The starting design is a 75-residue helical minibinder that lays its second helix against a DUF1670 domain-containing protein from the Terrabacteria group. The structures and every change in binding described here are computed, not measured.

Target: MPPAARGAAAALDRRPGQPVRVGKGGSMSGQAYVGTAKRTFQQAVLHLLETDYGLLGSRRVLELLVADLQGLVDQFYPPPERISSGWLVFTGTQASGGKAYPGQSASDHELVTLAWPVLLPEDIQALADMPPGSAGKAARQAWFQKRLVRIVEYGAQHAQGPVLLTLADLSAMLGLSTVQVSQLLAQARRDTGQPLLTKGYYFDQGRRPSHKAEIIALYEAGLDEADIMRQGGHAPSSVGTYIRDYERVKLMLAEGTPVERIAPLLEMQPSLVRDYVALIGEHHPELIPDQVSPDQT

Starting design: DEEIARALEELEREIREVPDEKTREELIDLFERLAEAVFFYMVNKDDPDVDEEDFAERAGRLLGRIITGLAAARR

A model of the two together, with the target as the first chain:
């Protein structure tokens, strides 16, 4: 009865009224998600074959047949890049075209629209398998973390250069608050050791043109303090302080002082010395001892 | 912890009430940088190489700019 089964499917599409599929979907238990996880073309075809064509073979044989049918559908009706189930068309910021300096607005950067892997079938299956209530709290947090990492890394691996999302973008995609997203990102960065670039993180932490870095770059380009204040929009006291401290650390390195001795000798915070050593390594790599290289990030 | 997260949520709520879209976008950018810096510190503060004073200076500047911008927007 393959033609009759096809006619039934076509008939369901022809009526504007709904299929009679009532009684679903109130419970927040893991069983509430089992039905959602099974609403796929492949599972619908498998159900049809088992119901109406069970003599064709065992369940294993029918699963192979369904996989072959899915392959033919994909061959003759290839999905456009953006119509895959669970992918969201959304606009991010192109990092490779970005100017990473203070005061730059989002409108100054190139925008790129991609399809993002927000809610994949495996995410829905994981919800169906998840313990309900407080017993599933850790699993739910891991579930959000896995999705968050996947989304952020997808943008980072874009062929034309990283595409960045904001906390607000991720908040909308995941259904979490911006604060919850930020907490989850910080933990994920620690857990994975990956930077997991967002727009705010990229411009402040990852490739940040901190006041130090921007002032030193202009200084190394030959601008005096007055020009740096005008072009960079920095306070006069900050500019002088950063240049002075940079030169003090640079002098110590040029004299062969071990990096671990510079902080106590200059009465400077060790983290601040490390920042200046990294900047010196960018502009004067010959001054950096082999065991202290900022390039090894 | 929960207290810091609640304070950030309150601050975000105040920023969302700013009527001027350009000003609101600028404050949201600063807020997101602040939130990422705060949670980076909170997650990593047991690391002896994490500089509490550098964090306090950067977060203080971001927060100060947000507060100043909110005050100007409400005039």
């Amino acid at each position: 009865m393959p033609p009759a089964a096809r006619g039934a499917a076509a008939a369901l599409d022809r009526r504007p009224g709904q299929p009679v599929r009532v009684g679903k979907g109130g419970s927040m238990s893991g069983q509430a998600y089992v039905g959602t996880a099974k609403r796929t073309f492949q599972q619908a075809v498998l159900h049809l074959l088992e119901t109406d064509y069970g003599l064709l073979g065992s369940r294993r044989v029918l699963e192979l047949l369904v996989a072959d049918l899915q392959g033919l559908v994909d061959q003759f009706y290839p999905p456009p890049e953006r119509i895959s189930s669970g992918w969201l068309v959304f606009t991010g910021t192109q990092a490779s075209g970005g100017k990473a300096y203070p005061g730059q607005s989002a409108s100054d950067h190139e925008l790129v629209t991609l399809a993002w892997p927000v809610l994949l079938p495996e995410d829905i299956q994981a919800l169906a398998d998840m313990p309900p209530g407080s017993a599933g709290k850790a699993a739910r947090q891991a579930w959000f973390q896995k999705r968050l990492v996947r989304i952020v890394e997808y943008g980072a691996q874009h062929a034309q250069g990283p595409v960045l999302l904001t906390l607000a973008d991720l908040s909308a995609m995941l259904g979490l608050s911006t604060v919850q997203v930020s907490q989850l990102l910080a933990q994920a960065r620690r857990d994975t050791g990956q930077p997991l670039l967002t727009k705010g993180y990229y411009f402040d932490q990852g490739r940040r043109p901190s006041h130090k870095a921007e002032i030193i770059a202009l200084y190394e380009a030959g601008l005096d303090e007055a020009d740096i204040m005008r072009q960079g929009g920095h306070a006069p006291s900050s500019v002088g302080t950063y240049i002075r401290d940079y030169e003090r650390v640079k002098l110590m390195l040029a004299e062969g002082t071990p990096v671990e001795r510079i902080a106590p000798l200059l009465e400077m915070q060790p983290s601040l010395v490390r920042d200046y050593v990294a900047l010196i390594g960018e502009h004067h790599p010959e001054l950096i001892p082999d065991q202290v290289s900022p390039d090894q990030t | 912890d929960e207290e810091i997260a609640r304070a950030l949520e309150e601050l975000e709520r105040e920023i969302r009430e700013v009527p001027d879209e350009k000003t609101r976008e600028e404050l949201i950018d600063l807020f997101e940088r602040l939130a990422e810096a705060v949670f980076f510190y909170m997650v990593n503060k047991d690391d002896p190489d994490v500089d509490e004073e550098d964090f306090a200076e950067r977060a203080g500047r971001l927060l100060g700019r947000i507060i100043t911008g909110l005050a100007a927007a409400r005039r």

Along binder helix 2, E32 hydrogen-bonds to the backbone of target L167 and A168, E36 forms a salt bridge with target R189, and F39 and V43 rest on the target stretch from V179 to R190. From helix 1, E9 and E12 meet target V179 and T178. Binder R33 and R58 pair with target D204, and binder loop residue D46 with target R190.

## Candidate 1: E32L

E32L is predicted to weaken binding sharply. Leucine cannot make the glutamate's hydrogen bonds to the target backbone at L167 and A168. That is a plausible cause, though the variant has no reliable placement to inspect.

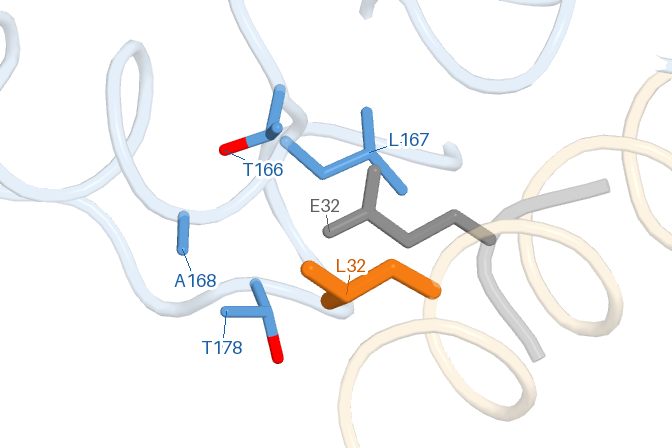
E32L beside target T166, L167 and A168, with the old side chain gray, the new one orange and target residues blue. The close-ups each come from a single predicted structure, whose polar contacts are dashed; a bond that most other predictions lack is treated as absent in the text.

## Candidate 2: E17A+E57R+R61G

E17A+E57R+R61G leaves predicted binding about where it was. The binder shifts, but these positions in helices 1 and 3 have no lasting contact with the target before or after. The starting design remains the incumbent.

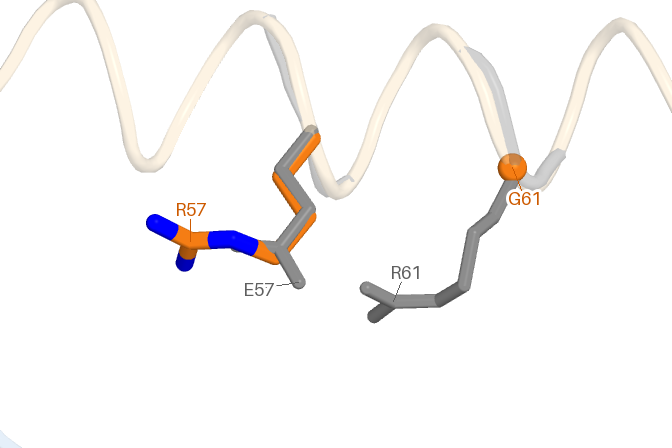
E57R and R61G, with the old binder overlaid on the new pose and no target residue near enough to draw.

## Candidate 3: E32F+E53Q

With E32F+E53Q, binding is predicted to weaken. The phenylalanine lies against target T166, L167, A168 and T178 but gives up the backbone hydrogen bonds. Binder position 53 stays off the interface, so the likelier reading is that packing cannot replace those bonds.

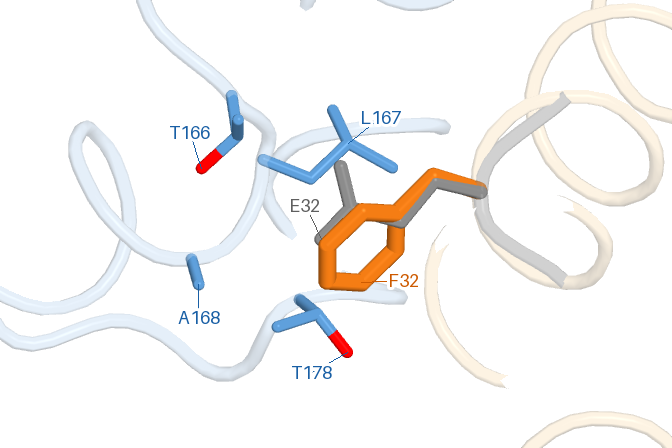
E32F among target T166, L167, A168 and T178, with the binders overlaid.

## Candidate 4: E53D+E57D

E53D+E57D makes no appreciable difference to predicted binding and is not kept. Neither helix 3 acid engages the target at either length. A shift brings binder P48 against target Y242, without evident benefit.

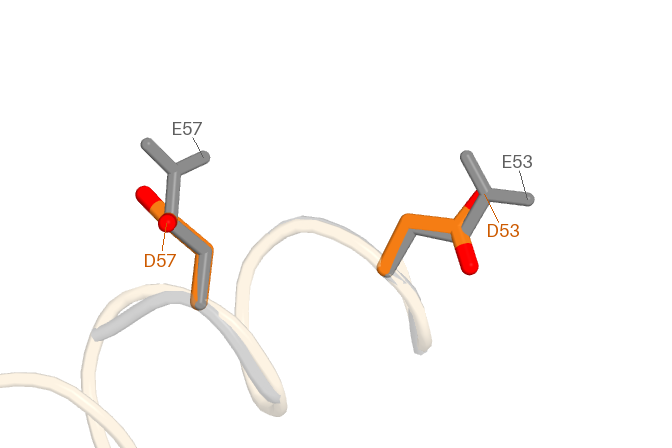
E53D and E57D on overlaid binders, with no target residue close enough to show.

## Candidate 5: A37R

A37R is predicted to strengthen binding and becomes the incumbent. The helix 2 alanine only grazes target Q205, whereas arginine lies along target D204 and Q205, forming a salt bridge with D204 and a hydrogen bond to its backbone. Binder R33 loses its own bridge to that aspartate, apparently a worthwhile trade.

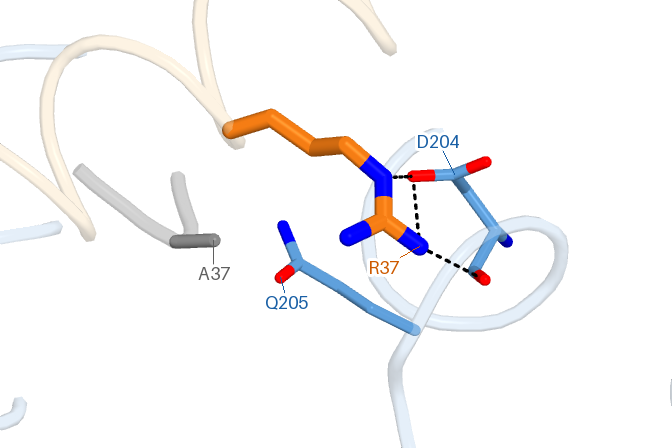
A37R next to target D204 and Q205.

## Candidate 6: R33N+A35L+F40E

R33N+A35L+F40E, all in helix 2, is predicted to weaken binding. Asparagine loses the arginine's packing on target F203 and D204, leucine adds contacts around target T178 and V179, and binder position 40 stays marginal. As the pose moves, binder E36 and R37 lose hydrogen bonds to the target backbone. The leucine's bulk may displace the helix, but its effect is not isolated.

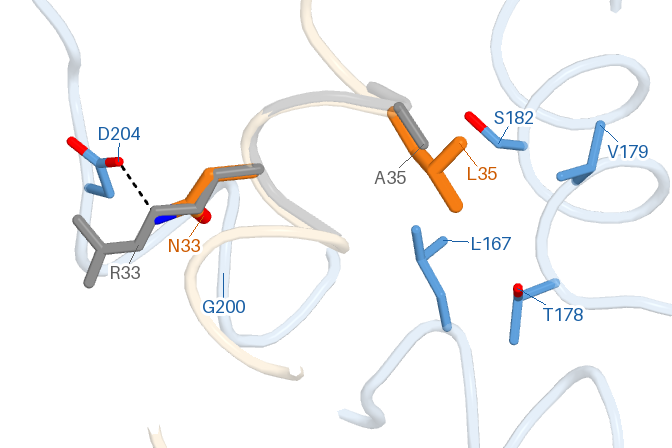
A35L and R33N on overlaid binders, near target L167, T178, S182, G200 and D204.

## Candidate 7: R37K

For R37K, the prediction is weaker binding. Lysine keeps the salt bridge with target D204 but loses the backbone hydrogen bond and the packing on D204 and Q205. Binder D49 also comes close to the like-charged target D275. Arginine's broad guanidinium group seems to offer more than charge alone.

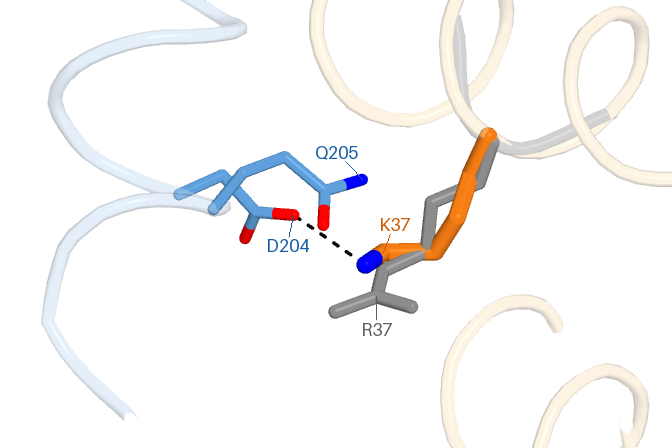
R37K by target D204 and Q205, with the binders overlaid.

## Candidate 8: E32D+A35Q

E32D+A35Q is predicted to weaken binding greatly. Aspartate, one methylene shorter, still touches target L167 but no longer bonds to the backbone there. In the shifted pose, glutamine adds hydrogen bonds to target T178, V179 and S182. Lost reach at binder position 32, added bulk at 35, or both could be responsible.

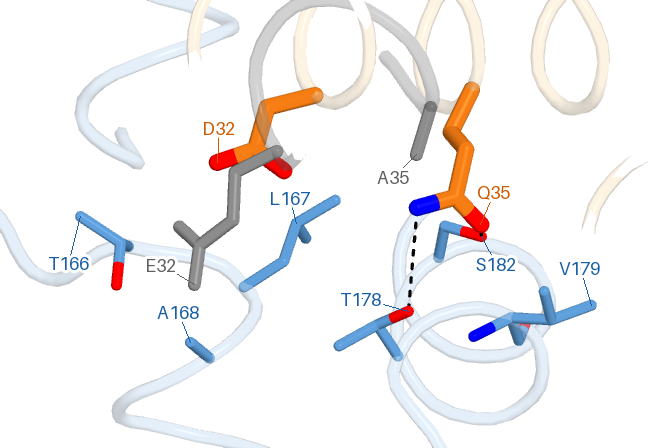
A35Q and E32D with target T166, L167, A168, T178, V179 and S182.

## Candidate 9: K22R+F40D

Together, K22R+F40D are predicted to strengthen binding, and both are carried forward. Binder position 22 makes no persistent contact, and the aspartate, like the phenylalanine, only brushes target A186 and Q205. The pose shifts and binder V43 stops packing against target R190. These contacts do not explain the gain.

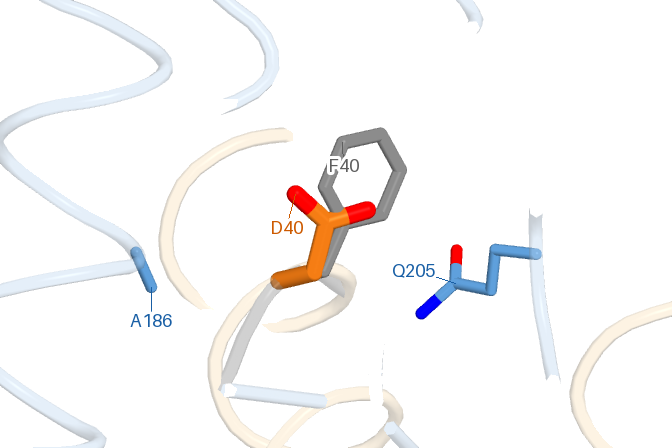
F40D near target A186 and Q205, with the binders overlaid.

## Candidate 10: D51S+L62Y+I67L

D51S+L62Y+I67L is predicted to strengthen binding, making it the new incumbent. In helix 3, leucine hardly reaches target D204, while tyrosine rests against it and donates a hydrogen bond. The other mutations are off the interface. The pose also adjusts, with binder E36 trading a hydrogen bond to the target Y201 backbone for one to S182. The tyrosine is the likeliest contributor, though it is not tested alone.

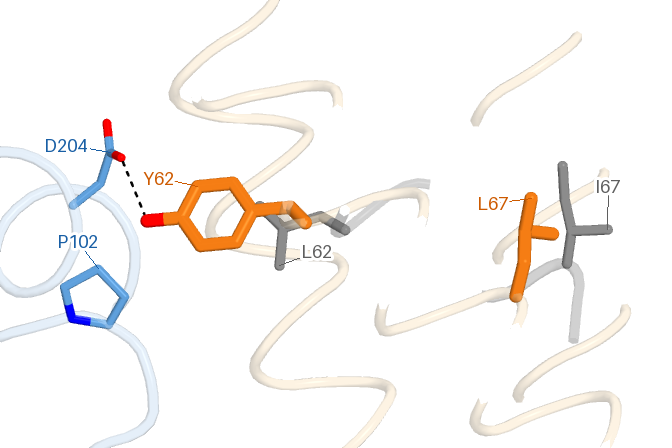
L62Y and I67L with target P102 and D204.

## Candidate 11: E36V+R37H

E36V+R37H brings a large predicted weakening of binding. Valine retains contact with target Y201 but cannot form the salt bridge to R189 or the hydrogen bonds to S182 and T198. Histidine hydrogen-bonds to target D204 in place of a salt bridge. The binder adopts a different pose, plausibly because neighbouring charge pairs vanish together.

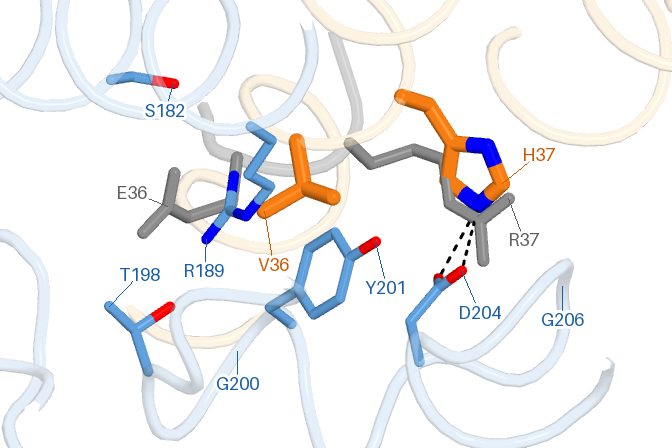
E36V and R37H amid target S182, R189, T198, Y201 and D204.

## Candidate 12: R33I+N44Q+D49I

R33I+N44Q+D49I is predicted to weaken binding substantially. Binder position 33 loses its hydrogen bond to the target Q104 backbone, and loop position 49 loses a salt bridge with target K212 and contact with Y242. Binder position 44 remains peripheral. Binder D40 gains a bridge to target R189, but binder V43 and D46 lose their polar links to target R190. The cost is probably spread over several lost polar contacts.

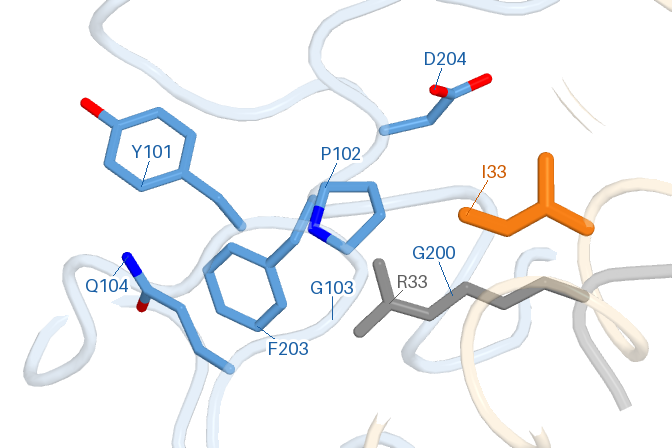
R33I near target Q104, G200, F203 and D204.

## Candidate 13: R37P+V43L+N44Y

With R37P+V43L+N44Y, binding is predicted to weaken severely, and the binder cannot be placed with confidence. Proline removes the charge that pairs with target D204 and may distort helix 2. The larger side chains near target A186 and R190 could also contribute.

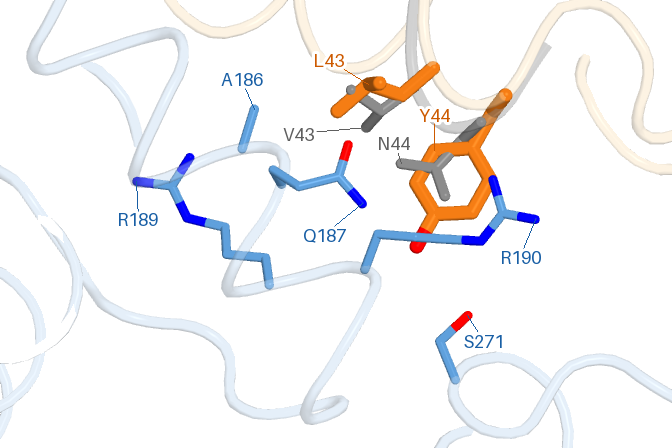
V43L and N44Y laid onto the earlier pose, near target A186, Q187 and R190.

## Candidate 14: E12G+E36Y+D46E

E12G+E36Y+D46E is predicted to weaken binding by a wide margin, leaving no dependable pose. In the incumbent, these positions bond to target T178, R189 and R190, respectively. Replacing the well-connected binder E36 with a bulky neutral ring is a reasonable suspect, but glycine also removes a hydrogen bond and may loosen helix 1.

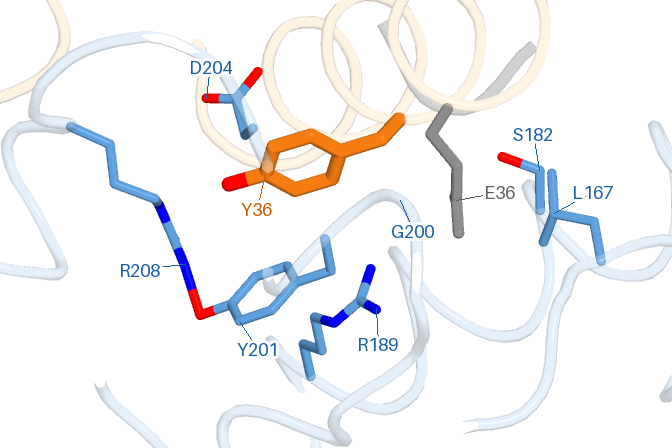
E36Y with target L167, S182, R189, G200 and Y201.

## Candidate 15: F39H

F39H is predicted to weaken binding. Histidine keeps the contacts with target V179, S182 and Q183 and adds hydrogen bonds to S182 and the Q183 backbone. However, the pose shifts and binder E36 loses its bond to target S182. The site appears to prefer a nonpolar ring.

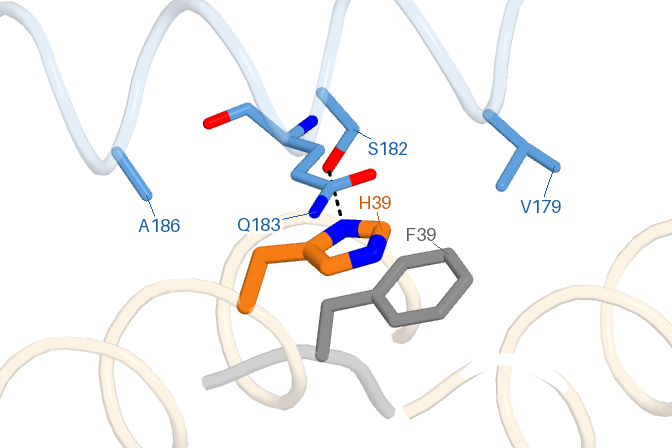
F39H against target V179, S182, Q183 and A186.

## Candidate 16: E36D

E36D leaves predicted binding essentially unchanged, and the incumbent stays. Of the glutamate's contacts, aspartate keeps only the hydrogen bond to target S182, while binder R33, R37 and V43 gain packing that may compensate. The salt bridge to target R189 therefore seems dispensable, at least while an acid remains here.

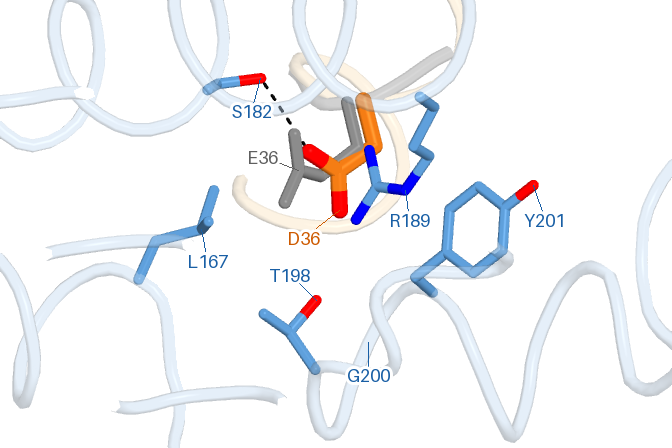
E36D among target L167, S182, R189, T198, G200 and Y201.

## Candidate 17: A35N+D47A

For A35N+D47A, binding is predicted to weaken. Asparagine settles against target L167 and hydrogen-bonds to S182, while binder E36 loses its bond to that serine. Binder loop position 47 gives up only a glancing contact with target L272. Crowding at binder position 35 is a possible cause, though not an isolated one.

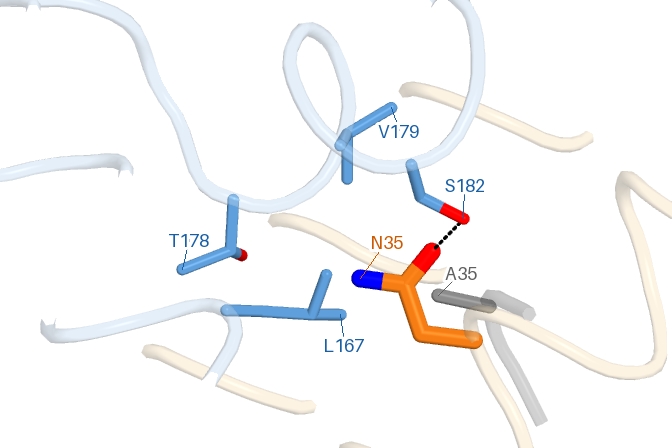
A35N beside target L167, T178, V179 and S182.

## The final design

Candidate 10 is the best overall, carrying K22R+A37R+F40D+D51S+L62Y+I67L. It is predicted to bind far more strongly than the starting design, and its interface is modelled with confidence.

Final design: DEEIARALEELEREIREVPDERTREELIDLFERLAERVFDYMVNKDDPDVSEEDFAERAGRYLGRILTGLAAARR

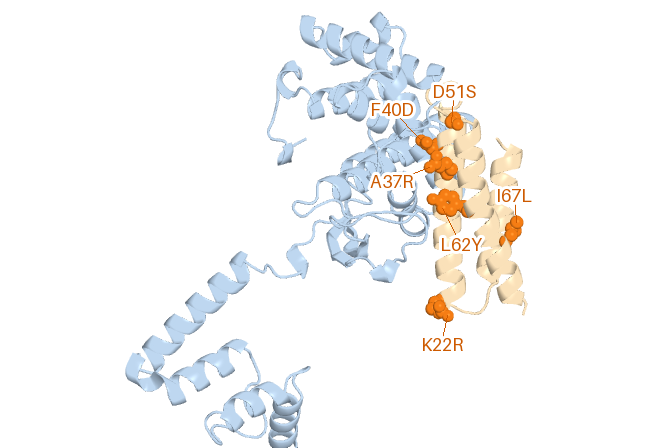
The whole final complex, with the target pale blue, the binder pale orange and side chains that differ from the start as orange spheres.

## What this target wants

The predictions favor an interface carried by binder helix 2. Position 32 needs glutamate's reach to the target backbone at L167 and A168. Position 36 takes either acid near target S182. Position 37 does best with arginine against target D204, and position 39 prefers phenylalanine to histidine over target V179, S182 and Q183.

Around that core, the favored design pairs binder Y62 with target D204, D40 with target Q205, R33 with the target Q104 backbone, and loop acids D46 and D49 with target R190 and K212. Their individual worth is less certain, since these positions change only alongside others.

The predictions argue against replacing the charged contacts with hydrophobic side chains or putting proline in helix 2. They also suggest keeping binder position 35 small, since every candidate that enlarges it fares worse, although each carries other mutations. Extra hydrogen bonds near target S182 are no guarantee of a predicted gain when existing ones are lost along the way.